# Edits to a minibinder against MutT

The target is the DNA mismatch repair protein MutT from Bacillales.

Target sequence: MEEWRGAAGVCINEKSELLMVLQGAPDERRTWSVPSGGKELNETFEDCCMREIEEETGYKTEIIKKMKVKKRKYEEYNISAEVHYFLVKIIGGTRSIQDPDQLIHGIAWKNVQEIKELELSFPEDREFLIECIMK

Starting binder: NETEENQITIFVRSAAKLAFRRLVAMGKDPKNREEAIELFREEVLKVIEEMGINSEALTELIVKRDMIHIEHVIDN

Predicted starting complex, target first:
Amino acid sequence: MEEWRGAAGVCINEKSELLMVLQGAPDERRTWSVPSGGKELNETFEDCCMREIEEETGYKTEIIKKMKVKKRKYEEYNISAEVHYFLVKIIGGTRSIQDPDQLIHGIAWKNVQEIKELELSFPEDREFLIECIMK
Amino acid sequence: NETEENQITIFVRSAAKLAFRRLVAMGKDPKNREEAIELFREEVLKVIEEMGINSEALTELIVKRDMIHIEHVIDN
């Protein structure tokens, strides 16, 4: 069983909205998620989280705290995924789609009502994300 | 299934981004579209290996989706 490691950022603004990205390959259905990606060998999970947020949204962030670690097995692919979720705060940067590869098609702040209806890349995260906003 | 397939590719979707950055940093100047595609393919494979991905099925999935994306970018 191969192990895959990554990080995701939960960023909530003063209006109780969650920073999300719309993603998908050009010929695939597009879905919403928090900014996330795979950890590189020479970085921490925190570094991975901050790097992926900047790459996908243009925002520079700092880690506030770890929220959870999600582990899931994908039996068909013989892989076990480990994703670390961090609460983050924007400290700089400018909203920018990093689009040379055309995988990110939108950046938006979503409220709880929208998140209830959105087509999520990770539907299993819906309740967790709503709870993050409402706490 | 398709949902799980999408979730896995989201985790590794940065392969094409990193490959592109590396090729630019190395100053590669492909002569034509076919050479550009091959350079991207080779670099994407290196990135996948560096992520610790050893499954042929997962590698083929990631390369296929990244290459479709890369071809679209090159053509536009």

Every structure and outcome described here is computed, and none has been measured.

(1) E2→G/E4→R/L18→V/H69→R is inferior by the score to the starting binder, which remains the template, the best design so far. The variant has no reliable docked structure. In the template, E4 in helix 1 forms a salt bridge with target R72, and H69 in helix 3 hydrogen-bonds to the backbone of target D101. Arginine at position 4 could turn attraction into repulsion, although the other edits may contribute.

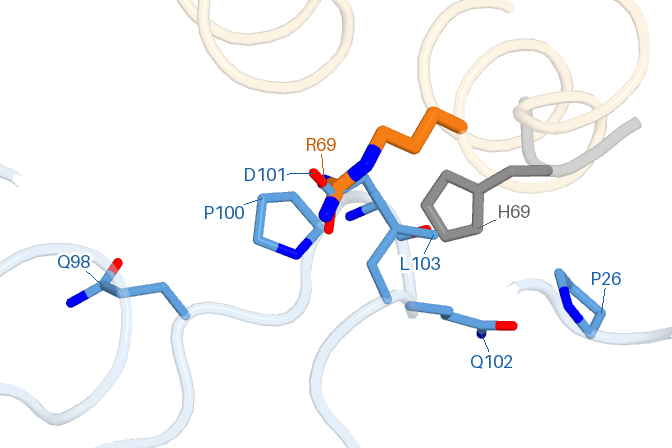
H69→R near target P26, D101 and L103, with the variant laid onto the earlier pose, the old side chain gray, the new one orange and target residues blue. Dashes in these pictures mark polar contacts in a single prediction; only those that persist from model to model count as bonds in the text.

(2) Q7→N/S55→L is predicted to bind more weakly and is dropped. Binder Q7, in helix 1, hydrogen-bonds to target R72, Y74, E124 and the S121 backbone, while the backbone of loop residue S55 bonds to target E2. Asparagine is one methylene shorter than glutamine and may not reach all these partners, but no dependable pose emerges to test the idea.

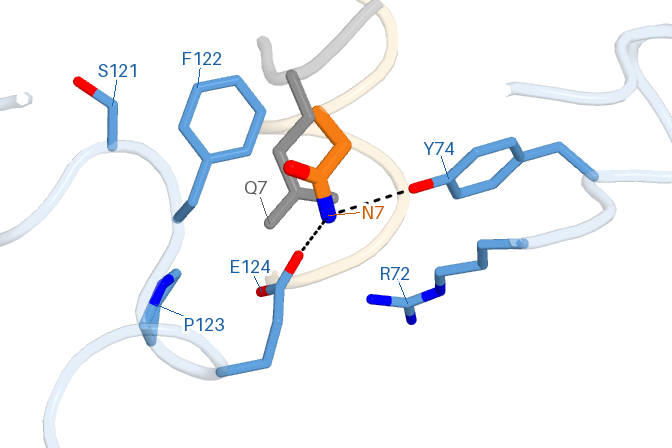
Q7→N among target R72, Y74, S121 and E124.

(3) S55→R alone scores about level with the template, which stays. Binder positions 54 and 55 both lose their backbone hydrogen bonds to target E2, and the arginine finds no lasting partner. These loop contacts appear dispensable.

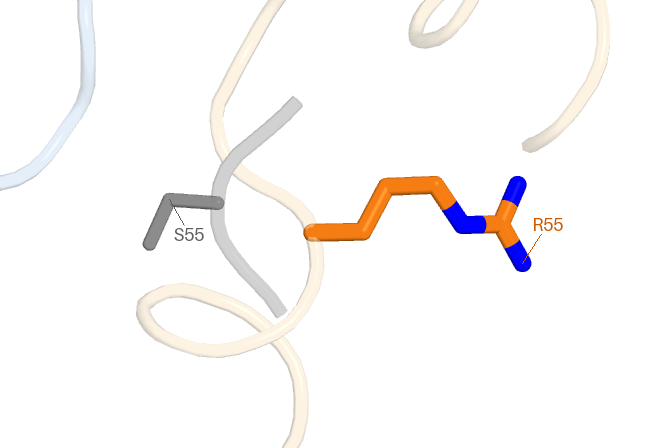
S55→R, with the old binder laid onto the new pose and no target residue near enough to draw.

(4) T9→V/D66→L/H69→Q/I70→F is superior by the score and becomes the template. In a shifted pose, valine in helix 1 rests against target F122, a suitably nonpolar partner that threonine did not engage. Q69 keeps histidine's hydrogen bond to the target D101 backbone and its contact with L103, while binder E4 loses its salt bridge. Positions 66 and 70, in helix 3, make no stable target contact before or after. The gain cannot be assigned to any one edit.

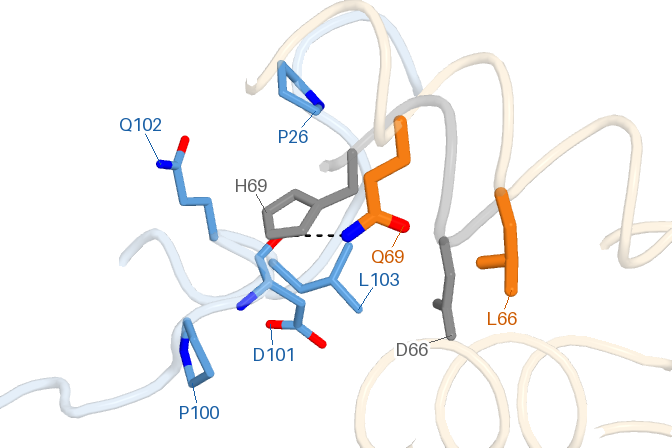
H69→Q and D66→L, shown with target P26, D101 and L103.

(5) Weaker binding is predicted for F11→W/S55→V, so design 4 stays. Binder F11, in helix 1, lies against target W4, Y74, I79 and A81. Tryptophan keeps only W4 of these and meets V83 and F122 as the binder shifts, while position 55 leaves target Y77. The larger ring may fit poorly, though the loop edit could also be responsible.

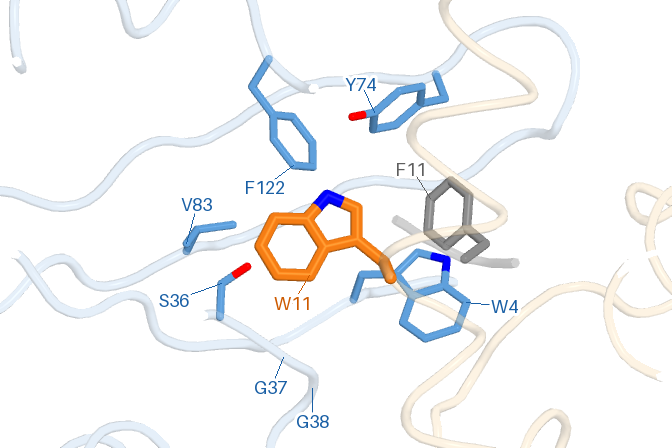
F11→W among target W4, Y74, V83 and F122.

(6) E2→K/I10→M/F11→M/A16→R, all in helix 1, leaves the score essentially unchanged and is not kept. R16 forms a salt bridge with target D101, which alanine only grazed. M10 preserves the contacts with target W4 and F122, M11 gives up target Y74 and A81, and K2 remains unengaged. Gains and losses may cancel in the altered pose.

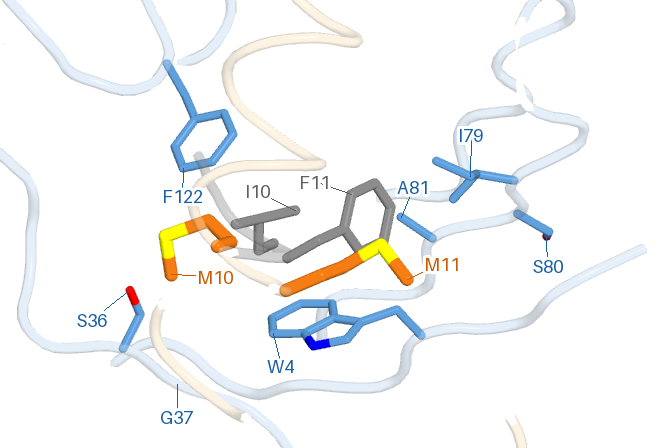
I10→M and F11→M beside target W4, I79, A81 and F122.

(7) By the score, E4→D/L58→F/R65→M/H72→R is inferior, and it is set aside. In helix 3, F58 adds target I79 to leucine's contact with Y77, and R72 gains a salt bridge with target D27, but M65 forfeits the one with target E28. The shifted pose also puts binder D4 near target E76 and binder E5 near target E28. Repulsion between these acids may outweigh the new contacts.

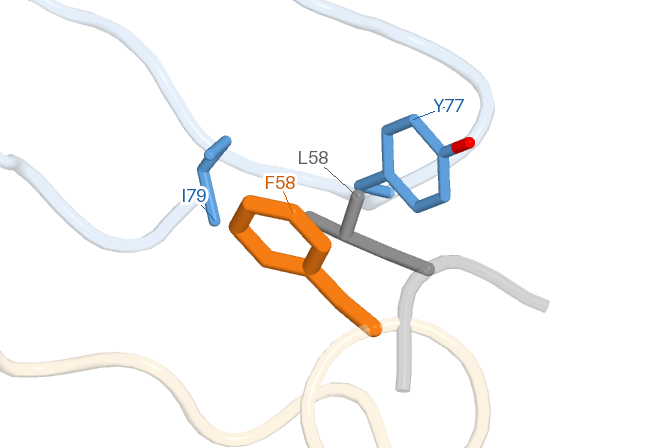
L58→F beside target Y77 and I79.

(8) E2→S/Q7→Y/R13→A/A16→M is predicted to bind far more weakly, leaving design 4 in place. These helix 1 edits yield no trustworthy pose. In the template, Q7 makes a backbone hydrogen bond with target Y74, and R13 hydrogen-bonds to target T31 and S121. Alanine cannot replace arginine's bonds and tyrosine may crowd its site, but the effects cannot be separated.

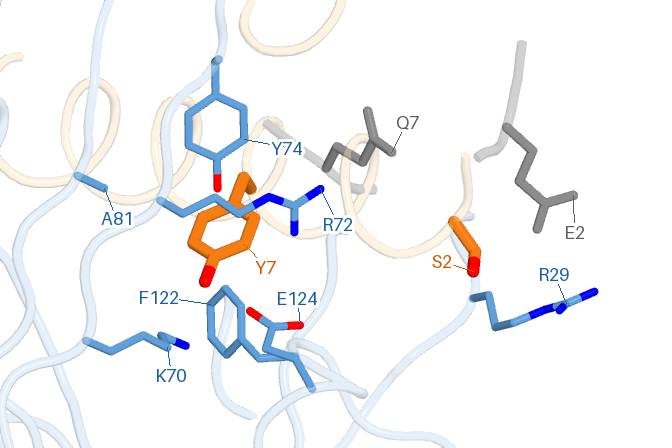
Q7→Y and E2→S, laid onto the earlier pose, with target R72, Y74, F122 and E124.

(9) F11→A is far superior by the score and is the new template. Alanine gives up target Y74, I79 and A81, but stays against W4 and gains a backbone hydrogen bond to it. The binder resettles, with its T3 on target P123 and its E4 again paired with target R72. Because the side chain itself touches less, the benefit probably comes from the new seating of helix 1.

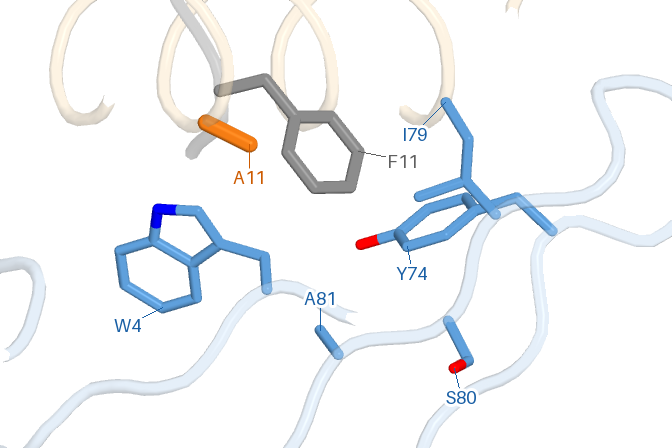
F11→A near target W4, Y74, I79 and A81.

(10) Much weaker binding is predicted for V9→T/Q69→N, which is discarded. Binder V9 now only brushes target E28, whereas Q69 lies against target A25 and L103 and hydrogen-bonds to the D101 backbone. The shorter amide may fail to span that gap, although the variant has no reliable pose and threonine could share the blame.

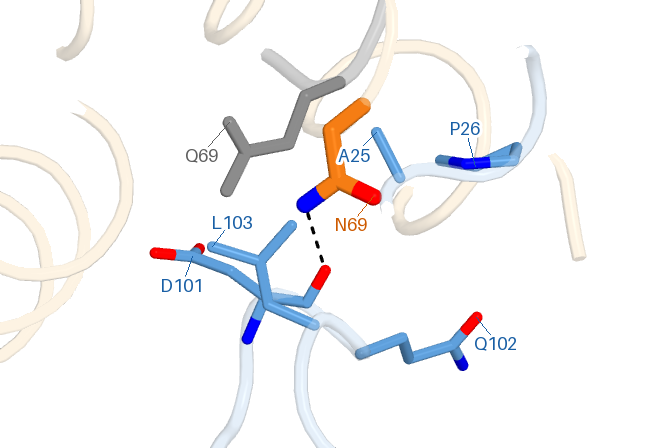
Q69→N near target A25, D101 and L103.

(11) A11→F/L18→G is predicted to bind more tightly and replaces the template. The restored phenylalanine keeps the backbone hydrogen bond to target W4 and adds target Y74, A81 and F122, a largely aromatic site well suited to a ring. Position 18, in helix 1, goes from grazing target E40 to no steady contact. This sequence differs from design 4 only by G18, so phenylalanine is no liability in itself. Removing L18 may let the ring and the helix settle together, though the contacts at position 18 do not show how.

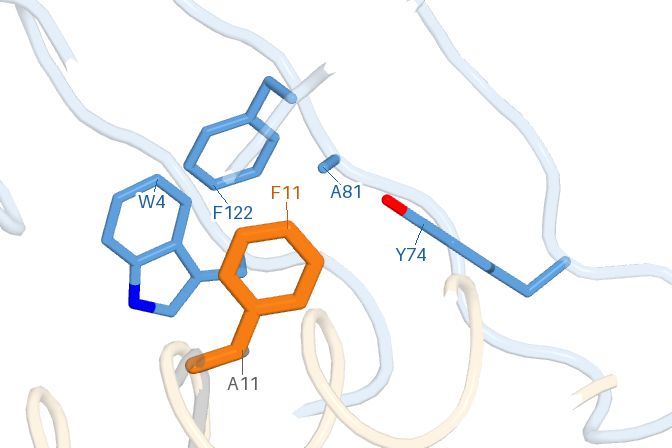
A11→F among target W4, Y74, A81 and F122.

(12) Q7→Y/R21→S is far inferior by the score, and design 11 stands. Tyrosine keeps a hydrogen bond to target E124 but loses those to R72, Y74 and the S121 backbone, and binder F11 loses its bond to target W4. Serine, further along helix 1, abandons the salt bridges with target E55 and D101. A bulky ring seems a poor substitute for glutamine's network, though both edits remove polar contacts.

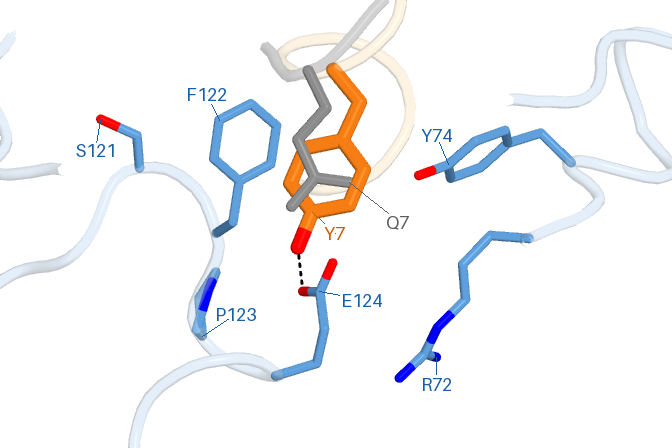
Q7→Y among target R72, Y74, F122 and E124.

(13) With R21→H, predicted binding hardly moves, and the template is retained. Histidine trades both salt bridges for a hydrogen bond and packing with target D101. The bridges therefore seem unnecessary, which points toward Y7 as the main cost in design 12, although serine also lacks histidine's contact.

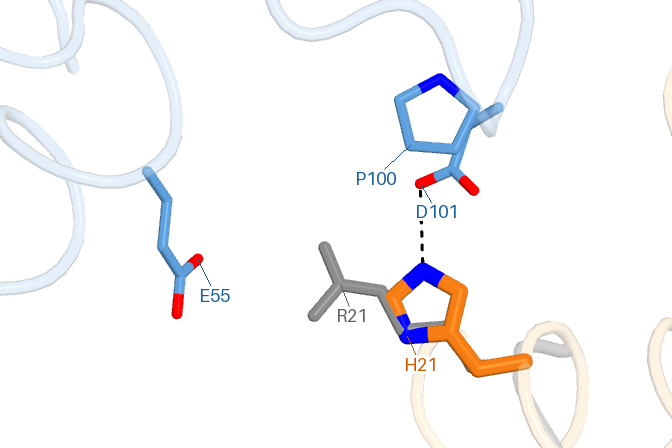
R21→H near target E55, P100 and D101.

(14) R13→K/M51→V is inferior by the score and is not adopted. Lysine preserves the salt bridge with target E28 but leaves L103, and neighbouring binder S14 loses its hold on target W4. V51, in helix 2, still touches target I79 as methionine did. Charge alone may be insufficient at position 13, though the valine's effect is not isolated.

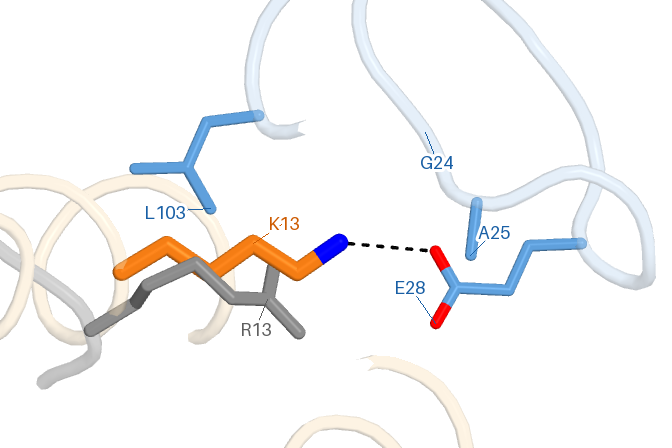
R13→K near target A25, E28 and L103.

(15) The single edit R13→Y is predicted to bind more weakly, so arginine stays. Tyrosine retains the contact with target L103 but cannot form the salt bridge with E28. Together with design 14, this suggests that the site favors both features of arginine: a long chain for packing and a charged tip.

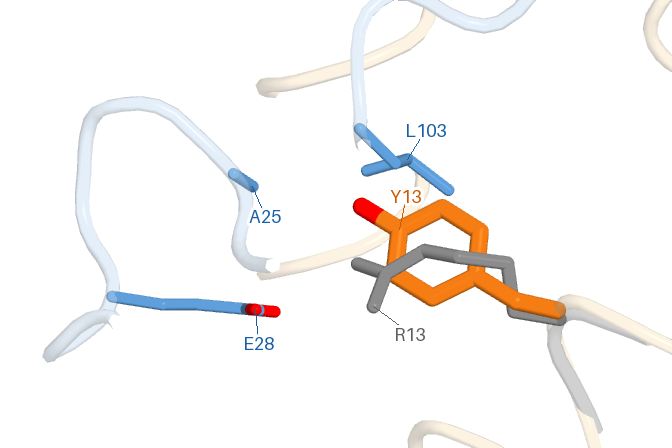
R13→Y near target A25, E28 and L103.

(16) F11→L/R13→K/S14→A/F20→L, all in helix 1, is much inferior by the score and is rejected. L11 retains only target W4, and K13 exchanges the salt bridge with target E28 for a hydrogen bond to Q23. A14 loses serine's bonds to target W4 and the G38 backbone. L20 keeps target D101 and adds L103, which apparently cannot offset the losses along the helix.

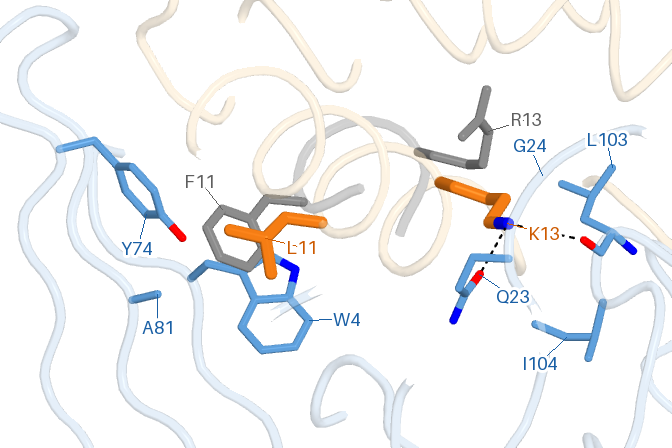
F11→L and R13→K with target W4, Q23, Y74 and L103.

(17) L58→G makes no appreciable difference to the score, and the template stays. Leucine's packing against target Y77 dwindles to a light touch, while binder G52 gains a backbone hydrogen bond to target N78. Either that packing contributes little or the new bond compensates.

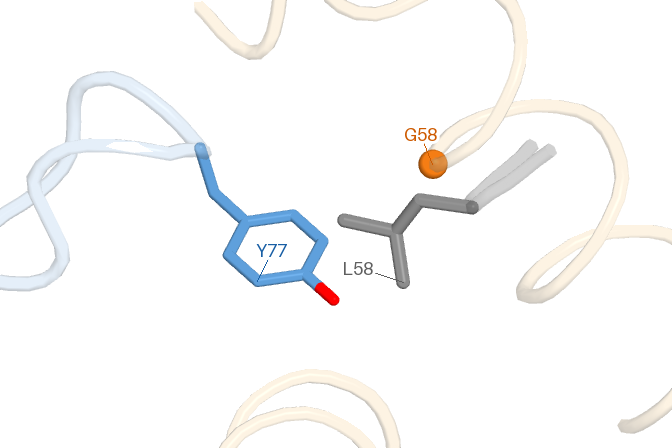
L58→G beside target Y77.

The best overall is design 11, which carries T9→V/L18→G/D66→L/H69→Q/I70→F. It has a confidently modelled interface and is far superior to the starting binder by the score.

Final binder: NETEENQIVIFVRSAAKGAFRRLVAMGKDPKNREEAIELFREEVLKVIEEMGINSEALTELIVKRLMIQFEHVIDN

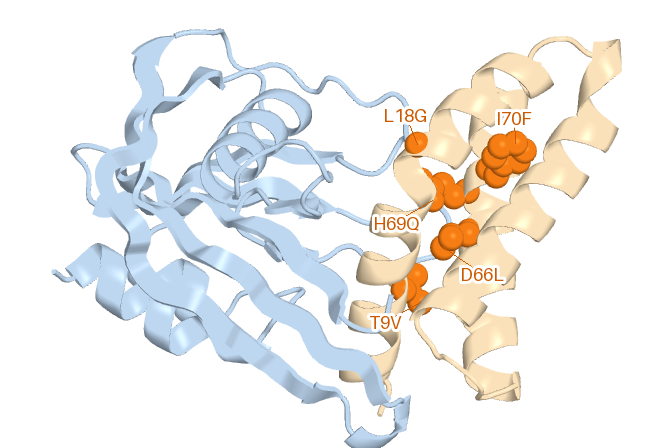
The final complex, with the target pale blue, the binder pale orange and side chains that differ from the start as orange spheres.

The predictions favor a binder whose first helix carries most of the interface. Position 7 suits glutamine, which hydrogen-bonds to target R72, Y74, S121 and E124, and an acid at position 4 pairs with target R72. Position 11 suits phenylalanine among target W4, Y74, A81 and F122 when position 18 is glycine; with leucine at 18, alanine fares much better. Arginine at 13 engages both target E28 and L103, and serine at 14 bonds to target W4 and G38. In helix 3, glutamine at 69 reaches the target D101 backbone, and arginine at 65 pairs with target E28.

Binder positions 21, 55 and 58 each tolerate a substitution. The predictions disfavor tyrosine at 13 and, on evidence from combined edits only, lysine at 13, tyrosine at 7, shorter amides at 7 or 69, and acids brought close to the target's acids. Added contacts do not by themselves raise predicted affinity, and the seating of helix 1 appears to matter more.